# Reading a minibinder's interface with a Nudix protein

The surface this binder covers is built mostly from strands and loops, with aromatic and aliphatic side chains lying among lysines and arginines. It belongs to a Nudix hydrolase domain-containing protein from Floricoccus.

Target sequence: MTNDLTILTDDGKVNVRTAAWIEHDGKLLVCKFFDGVISLPGGRIKFGETSQEAVKREVYEEIGEKPKSAKFMAVIENLFNLKVPYHEYLFVYKVEIDYKSEYQPNEENNQTLFWIDMNEIDSLQPKELLKLKGLSDNKLPLHLVNID

The starting binder is a helical miniprotein of 68 residues: SADEEYVRQARELLREYFPDILRELEAAEAASVDEVDDFLEDLYDKGTEQEAQFAKRLYAELQRRAAQ

Predicted complex (target, then binder):
């Protein structure tokens, strides 16, 4: 499918992604990498898909659970570099799913998802996500800017 | 050479964490910093979310090692 929303410009790439903030009993569901950085599950928003539709699809694909709800938490302008500069808009949703200690994704991939204590998420990227920790619903949504 | 070391380190991390992606890098015959970086950017744009985030982390680590 060629529906992705990554657009090459003379100055770099513009894209849109979504991420799922999934809490249970003081823990956050995350992916962990070799360098100790953690990130939220999520993925690309496809052309013609809303960010809410995208986060529900990505949770189903990556976690194997149908979301009970998805509530908009934040949009983050995420500026970073690969070979070219990226200007990425990251739409973050608070997602509810049935709790399990381990999940079975709908595709055969590495099992890197795990529950981490909310007090241990300092390596979460992009780092502006940390501003969402502990906020009550009446403080949401936020517009945030992350510059690497 | 700096190119050979960069490629070696990319292969090492891919072998440990994403061996299927290592096979793709090898099939692309990436032999230079520029070719590895192109591969990782393409992986970011076209891979699964886990693969994309891994590509971003691997790129950052290779750049860090190259600066030392």
């Amino acid at each position: 499918m060629t529906n992705d929303l990554t657009i090459l410009t003379d100055d770099g790439k513009v894209n849109v992604r979504t991420a799922a903030w999934i809490e249970h009993d003081g823990k956050l569901l995350v992916c962990k990498f070799f360098d100790g950085v953690i990130s939220l599950p999520g993925g690309r928003i496809k052309f013609g898909e809303t960010s809410q539709e995208a986060v529900k699809r990505e949770v189903y694909e990556e976690i194997g659970e149908k979301p009970k709800s998805a509530k908009f938490m934040a949009v983050i302008e995420n500026l970073f570099n690969l070979k070219v500069p990226y200007h990425e808009y990251l739409f973050v949703y608070k997602v509810e799913i049935d709790y399990k200690s381990e999940y079975q994704p709908n595709e055969e991939n590495n099992q890197t998802l795990f529950w981490i204590d909310m007090n241990e998420i300092d390596s979460l990227q992009p780092k502006e996500l940390l501003k969402l920790k502990g906020l009550s619903d009446n403080k949401l949504p936020l517009h945030l800017v992350n510059i690497d | 050479s700096a190119d050979e070391e960069y490629v070696r380190q990319a292969r090492e991390l891919l072998r440990e964490y994403f061996p299927d992606i290592l096979r793709e890098l090898e099939a692309a015959e990436a032999a230079s910093v520029d070719e590895v970086d192109d591969f990782l950017e393409d992986l970011y744009d076209k891979g699964t979310e886990q693969e994309a985030q891994f590509a971003k982390r691997l790129y950052a680590e290779l750049q860090r090692r190259a600066a030392q």

Every complex here is a computed model, so structures and binding outcomes alike are predictions, not measurements. Each design is made from the best one so far, called the parent. Substituted residues always belong to the binder.

## Helices 4 and 3 against the target

Q: Lys56, in helix 4, rests against target Phe80. Is glutamate in its place expected to improve, impair or maintain binding?

A: It is predicted to improve binding, and this design becomes the parent. Glu56 still meets Phe80 but lies near the like-charged target Asp148, so its own contacts do not explain the gain. New contacts from binder Tyr44 to target Arg44, and from binder Gln50 to target Asn110, may contribute.

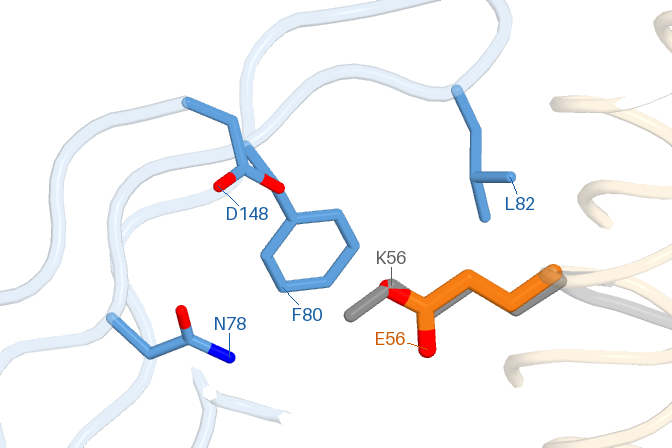
Glutamate (orange) in place of Lys56 (gray), with target Asn78, Phe80, Leu82 and Asp148 in blue. Throughout, dashed lines are the polar contacts of just the one model drawn; the text follows the consensus of the predictions, so the two can differ.

Q: Farther along helix 4, Glu61 leans on target Phe34. If aspartate in its place were the only difference, would predicted binding remain the same?

A: No, it is predicted to decrease. Asp61 has no lasting contact, probably because it is too short to reach the ring.

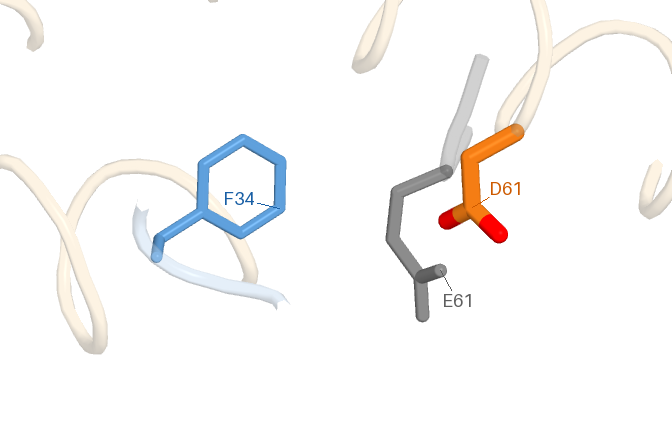
Aspartate in place of Glu61, with target Phe34.

Q: Glu41, in helix 3, pairs with target Lys13 and hydrogen-bonds to the backbone of Lys83 and Val84. Binder Arg57 pairs with target Asp35 and covers Phe33, Phe34 and Val37. Would a design with methionine in place of Glu41, phenylalanine in place of Arg57 and serine in place of Glu61 be expected to bind less well?

A: Yes, it is predicted to bind far less well. Met41 keeps only packing, Phe57 touches only Phe34, and Ser61 lets go of that ring. The missing polar bonds plausibly matter, though no substitution is isolated.

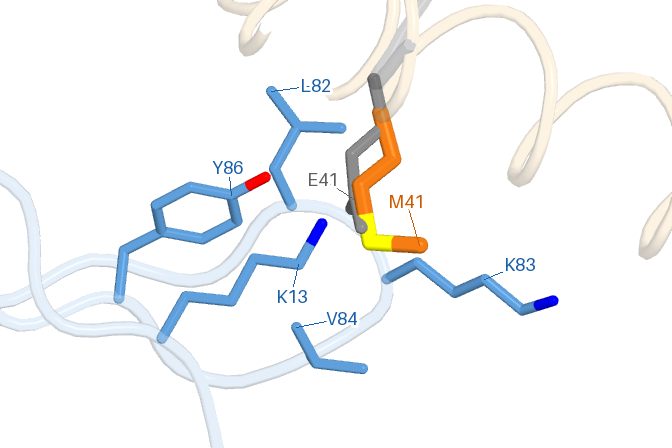
Methionine in place of Glu41, with target Lys13, Lys83 and Val84.

Q: Asp38, in helix 3, forms a salt bridge with target Lys83. How does threonine in its place alter the interaction?

A: The predicted interaction is essentially unaltered, and the parent stays. Thr38 hydrogen-bonds to the same lysine, which may compensate.

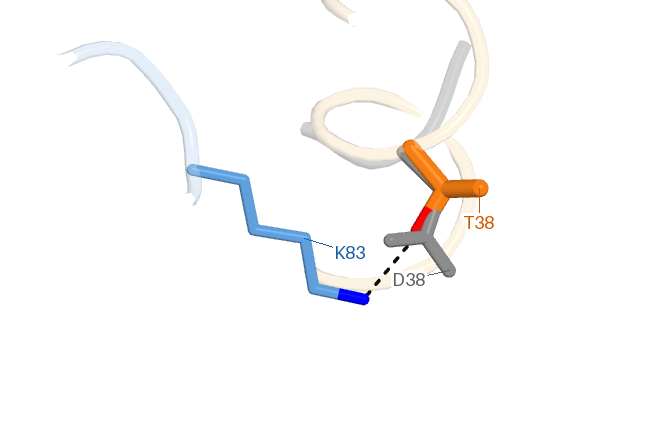
Threonine in place of Asp38, with target Lys83.

Q: Asp45, in helix 3, shares target Lys13 with binder Glu41, while Gln53, in helix 4, touches target Phe33. With tyrosine in place of Glu41, valine in place of Asp45 and arginine in place of Gln53, would modelled binding get stronger?

A: No, it is predicted to weaken greatly. Tyr41 and Val45 still touch the target but cannot pair with the charge of Lys13. Arg53 hydrogen-bonds to target Ser39 but approaches the positive Arg17. Together, the changes probably suit this basic surface poorly.

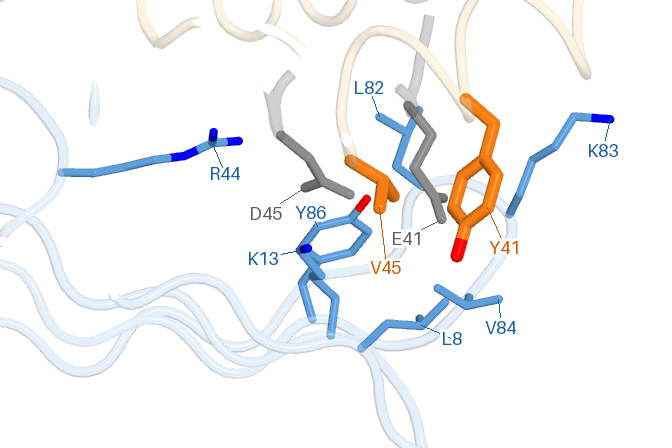
Tyrosine and valine in place of Glu41 and Asp45, with target Lys13, Lys83 and Tyr86.

Q: Leu58, in helix 4, only grazes target Phe34. Should isoleucine in its place improve, impair or maintain predicted binding?

A: It is expected to maintain binding and is not kept. Ile58 settles against Phe34, and binder Glu49 gains a salt bridge with target Arg44. Either hydrophobic isomer seems adequate here.

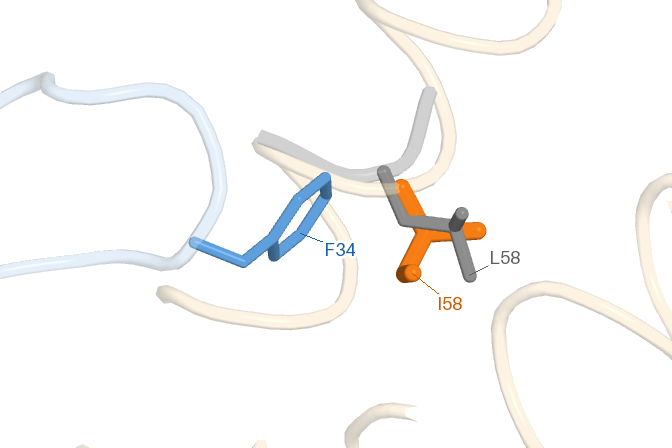
Isoleucine in place of Leu58, with target Phe34.

## Around target Arg17 and Phe33

Q: Leu13, in helix 1, touches target Phe34. Binder Tyr44, in helix 3, hydrogen-bonds to target Arg17 and Glu88, and binder Asp45 bonds to target Lys13 and Tyr86. With alanine in place of Leu13 and phenylalanine in place of both Tyr44 and Asp45, would computed binding remain the same?

A: No, predicted binding falls sharply. Ala13 loses contact, Phe44 lacks the hydroxyl's bonds, and Phe45 trades its salt bridge for packing that extends to target Thr6, Ile7 and Leu8. That packing apparently cannot repay the combined losses.

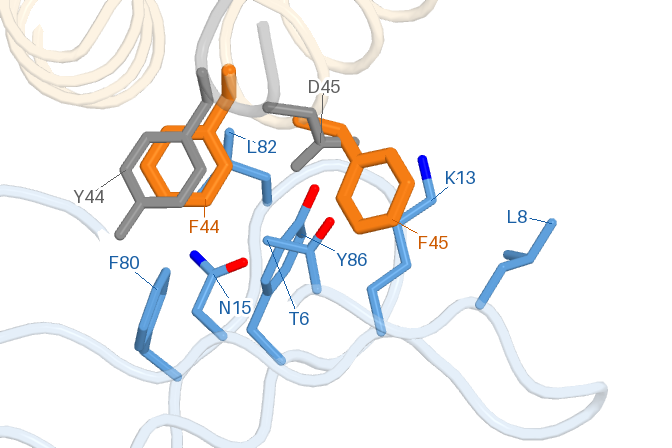
Phenylalanines in place of Tyr44 and Asp45, with target Thr6, Lys13, Phe80 and Tyr86.

Q: Tyr17, in helix 1, touches target Phe34; Glu49, in helix 4, pairs with target Arg17; and Glu56 sits near target Asp148. Would a design with histidine in place of Tyr17, aspartate in place of Glu49 and arginine in place of Glu56 be expected to bind less well?

A: No, it is predicted to bind better, and all three substitutions carry forward. His17 and Asp49 preserve those contacts, although Asp49 lies near the acidic target Glu62. Arg56 turns a likely repulsion from Asp148 into a salt bridge, but its share of the gain is unknown.

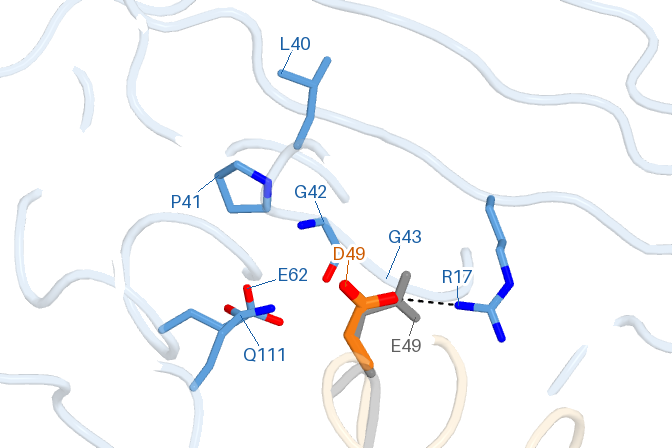
Aspartate in place of Glu49, with target Arg17, Gly42, Gly43 and Glu62.

Q: Gln50, in helix 4, lies against target Asn110 and Gln111 and hydrogen-bonds to their backbone. How does leucine in its place alter the interaction?

A: The modelled interaction is about the same, so the parent stays. Leu50 loses the hydrogen bonds but keeps the packing and reaches target Phe33, perhaps an even trade.

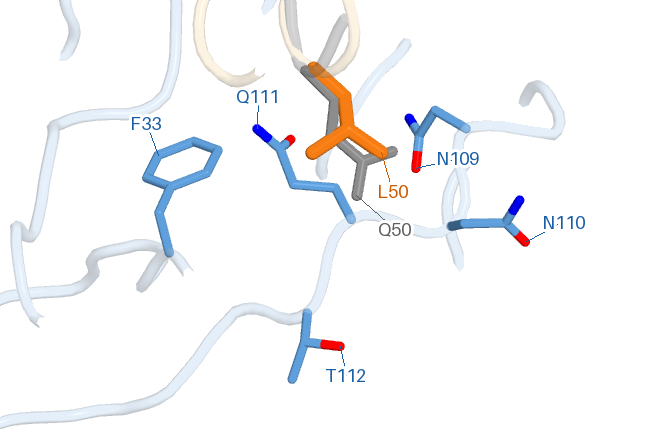
Leucine in place of Gln50, with target Phe33, Asn110 and Gln111.

Q: Ala52, in helix 4, just brushes target Arg17 and Arg44. With aspartate in its place, would predicted binding get stronger?

A: No, it is expected to weaken greatly. Asp52 forms salt bridges with both arginines, but binder Asp49 loses its own with Arg17, and binder Phe54 leaves target Phe34. The new charge may compete for a partner already in use, and it may be costly to strip of water.

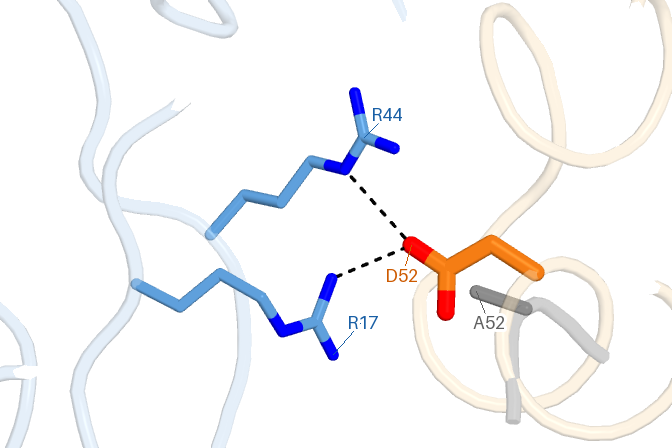
Aspartate in place of Ala52, with target Arg17 and Arg44.

Q: Return to Gln50, bonded to the backbone of target Asn110 and Gln111. Is phenylalanine in its place expected to improve, impair or maintain binding?

A: Predicted binding improves, giving a new parent. Phe50 contacts target Cys31, Phe33, Asn110 and Gln111, while binder Phe18, Phe54 and Leu58 gain packing. A broad ring probably fills this site more fully than leucine does.

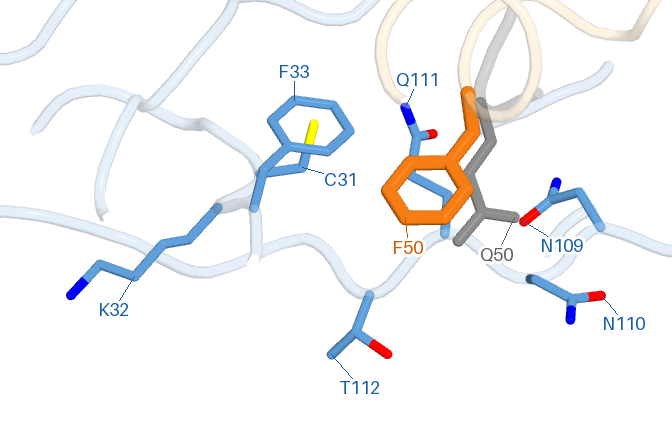
Phenylalanine in place of Gln50, with target Cys31, Phe33, Asn110 and Gln111.

## From target Lys13 to Phe80

Q: Asp45 pairs with target Lys13 and hydrogen-bonds to Tyr86 and Arg44. If arginine in its place were the only difference, would modelled binding remain the same?

A: No, it is predicted to decrease. Those bonds disappear, and Arg45 sets a positive charge beside Lys13, which probably repels it.

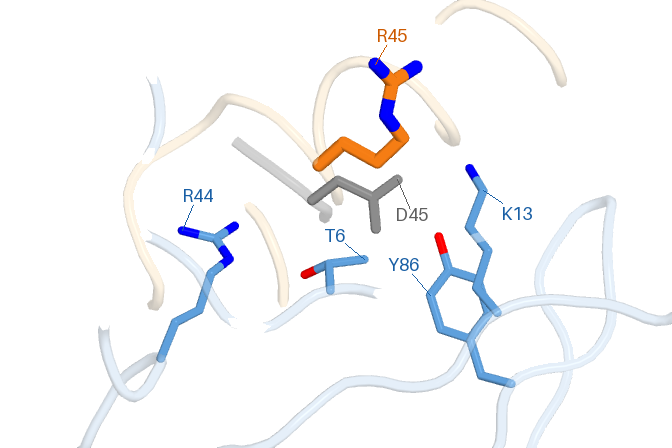
Arginine in place of Asp45, with target Lys13, Arg44 and Tyr86.

Q: Asp34, in helix 3, pairs with target Lys83; Glu41 holds the target backbone at Lys83 and Val84; and Leu58 touches target Phe34. Would a design with serine in place of Asp34, aspartate in place of Glu41 and alanine in place of Leu58 be expected to bind less well?

A: Yes, predicted binding is far weaker. Ser34 hydrogen-bonds to Lys83, and Ala58 scarcely reaches Phe34. Asp41 still pairs with target Lys13 but loses its bonds to the target backbone. Lost reach may be the common problem, though the effects cannot be separated.

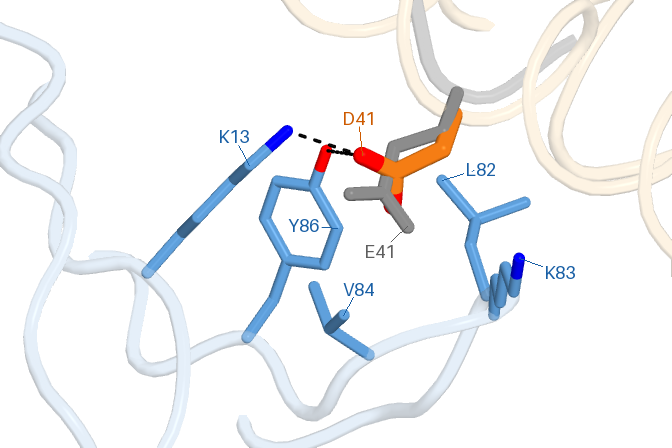
Aspartate in place of Glu41, with target Lys13, Lys83, Val84 and Tyr86.

Q: Arg56 rests on target Phe80 and pairs with Asp148. How does lysine in its place alter the interaction?

A: The predicted interaction is about unchanged, and arginine stays. Lys56 keeps the packing without the salt bridge, suggesting that this bridge adds little.

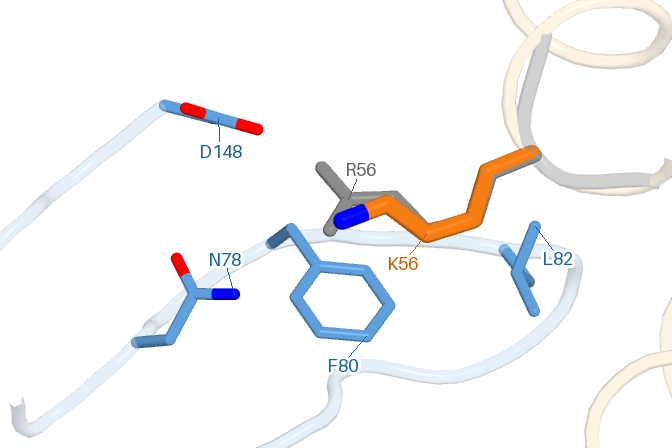
Lysine in place of Arg56, with target Phe80 and Asp148.

Q: Tyr44 lies against target Phe80, Leu82 and Tyr86; Asp45 pairs with target Lys13; and Phe50 reaches target Cys31 and Phe33. With isoleucine in place of Tyr44, glutamine in place of Asp45 and leucine in place of Phe50, would computed binding get stronger?

A: No, it is predicted to weaken greatly. Ile44 loses Phe80 and the hydroxyl's bonds, Gln45 merely touches Lys13, and Leu50 leaves Cys31 and Phe33. Losses of ring packing and charge pairing probably combine.

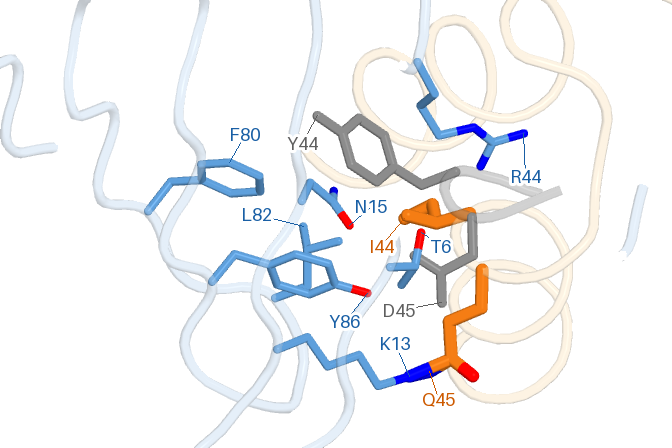
Isoleucine and glutamine in place of Tyr44 and Asp45, with target Lys13, Phe80 and Tyr86.

## The target's aromatic patches

Q: His17 touches target Phe34. Should phenylalanine in its place improve, impair or maintain modelled binding?

A: It is predicted to maintain binding, and histidine stays. Phe17 makes the same contact, as tyrosine does, so the kind of ring seems to matter little.

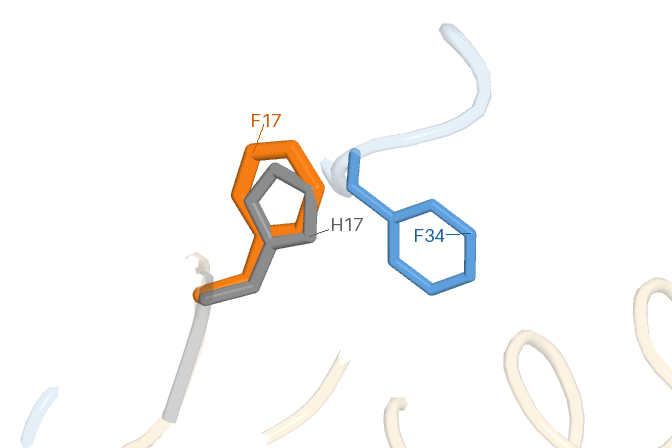
Phenylalanine in place of His17, with target Phe34.

Q: Tyr44 hydrogen-bonds to target Arg17 and Glu88. If phenylalanine in its place were the only difference, would computed binding remain the same?

A: Yes, predicted binding is about the same, and the parent stays. Phe44 loses those bonds but still meets target Phe80, Leu82 and Tyr86. The ring seems to matter more than the hydroxyl, which suggests that the earlier design containing Phe44 suffers from Ala13, Phe45 or the combination.

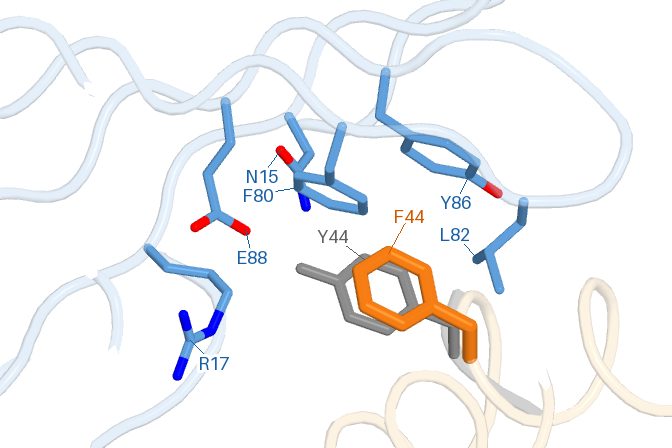
Phenylalanine in place of Tyr44, with target Arg17, Phe80, Tyr86 and Glu88.

Q: Leu58 sits against target Phe34. Would a design with glutamate in its place be expected to bind less well?

A: Yes, it is predicted to bind far less well. Glu58 finds no stable partner, and binder Phe18 leaves target Asn110. Unlike isoleucine, a charged side chain probably fits poorly in this hydrophobic cluster.

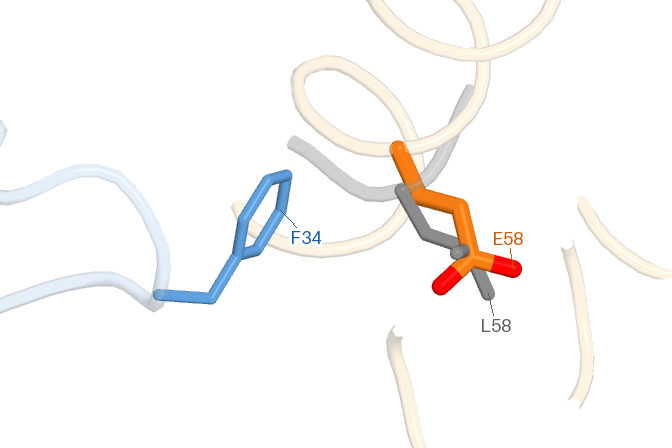
Glutamate in place of Leu58, with target Phe34.

Q: Asp49 pairs with target Arg17. Binder Phe54 and Arg57 cover target Phe33 and Phe34, and Arg57 also bonds to target Asp35 and Gln125. How do glutamate in place of Asp49, valine in place of Phe54 and lysine in place of Arg57 alter the interaction?

A: The predicted interaction is greatly diminished. Glu49 keeps Arg17 but loses a hydrogen bond to target Gly42, Val54 misses Phe34, and Lys57 loses Asp35 and Gln125. Thinner coverage of the Phe34 loop is a plausible cause, with no single substitution isolated.

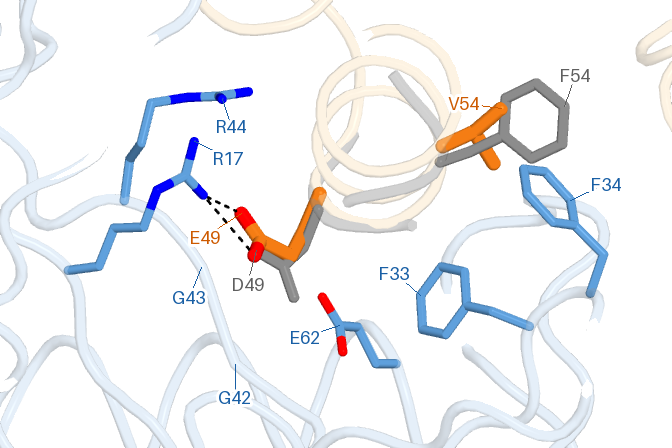
Glutamate and valine in place of Asp49 and Phe54, with target Arg17, Phe33 and Phe34.

## The whole interface

The best design carries histidine in place of Tyr17, aspartate in place of Glu49, phenylalanine in place of Gln50 and arginine in place of Lys56. It is predicted to bind far better than the starting binder, with a confidently modelled interface.

Its sequence: SADEEYVRQARELLREHFPDILRELEAAEAASVDEVDDFLEDLYDKGTDFEAQFARRLYAELQRRAAQ

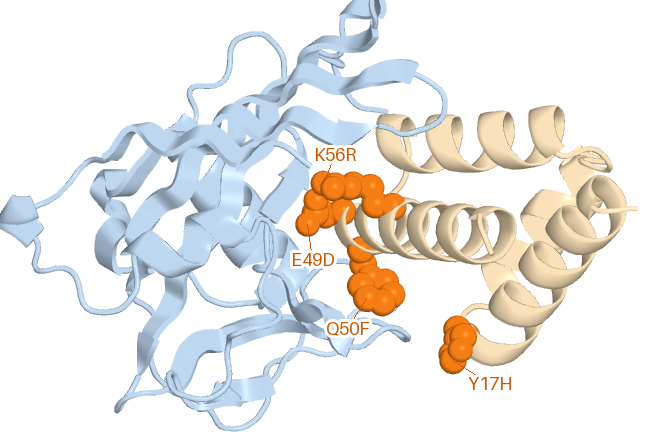
The final complex, with the target pale blue, the binder pale orange and side chains that differ from the start as orange spheres.

Along binder helix 3, the predictions favor acids facing the target's lysines: glutamate at 41, long enough to reach the backbone of target Lys83 and Val84, and aspartate at 45. An aromatic ring suits position 44, with or without a hydroxyl.

Along helix 4, they favor enclosing target Phe33 and Phe34 with phenylalanine at 50 and 54, arginine at 57, leucine or isoleucine at 58 and glutamate at 61, while an acid at 49 meets target Arg17. The evidence for 41, 49, 54 and 57 comes only from contacts and combined substitutions. Positions 17, 38 and 56 allow some choice.

The predictions disfavor a positive charge at 45, a shorter acid at 61, and an acid at 58 or 52, even though aspartate at 52 makes new salt bridges.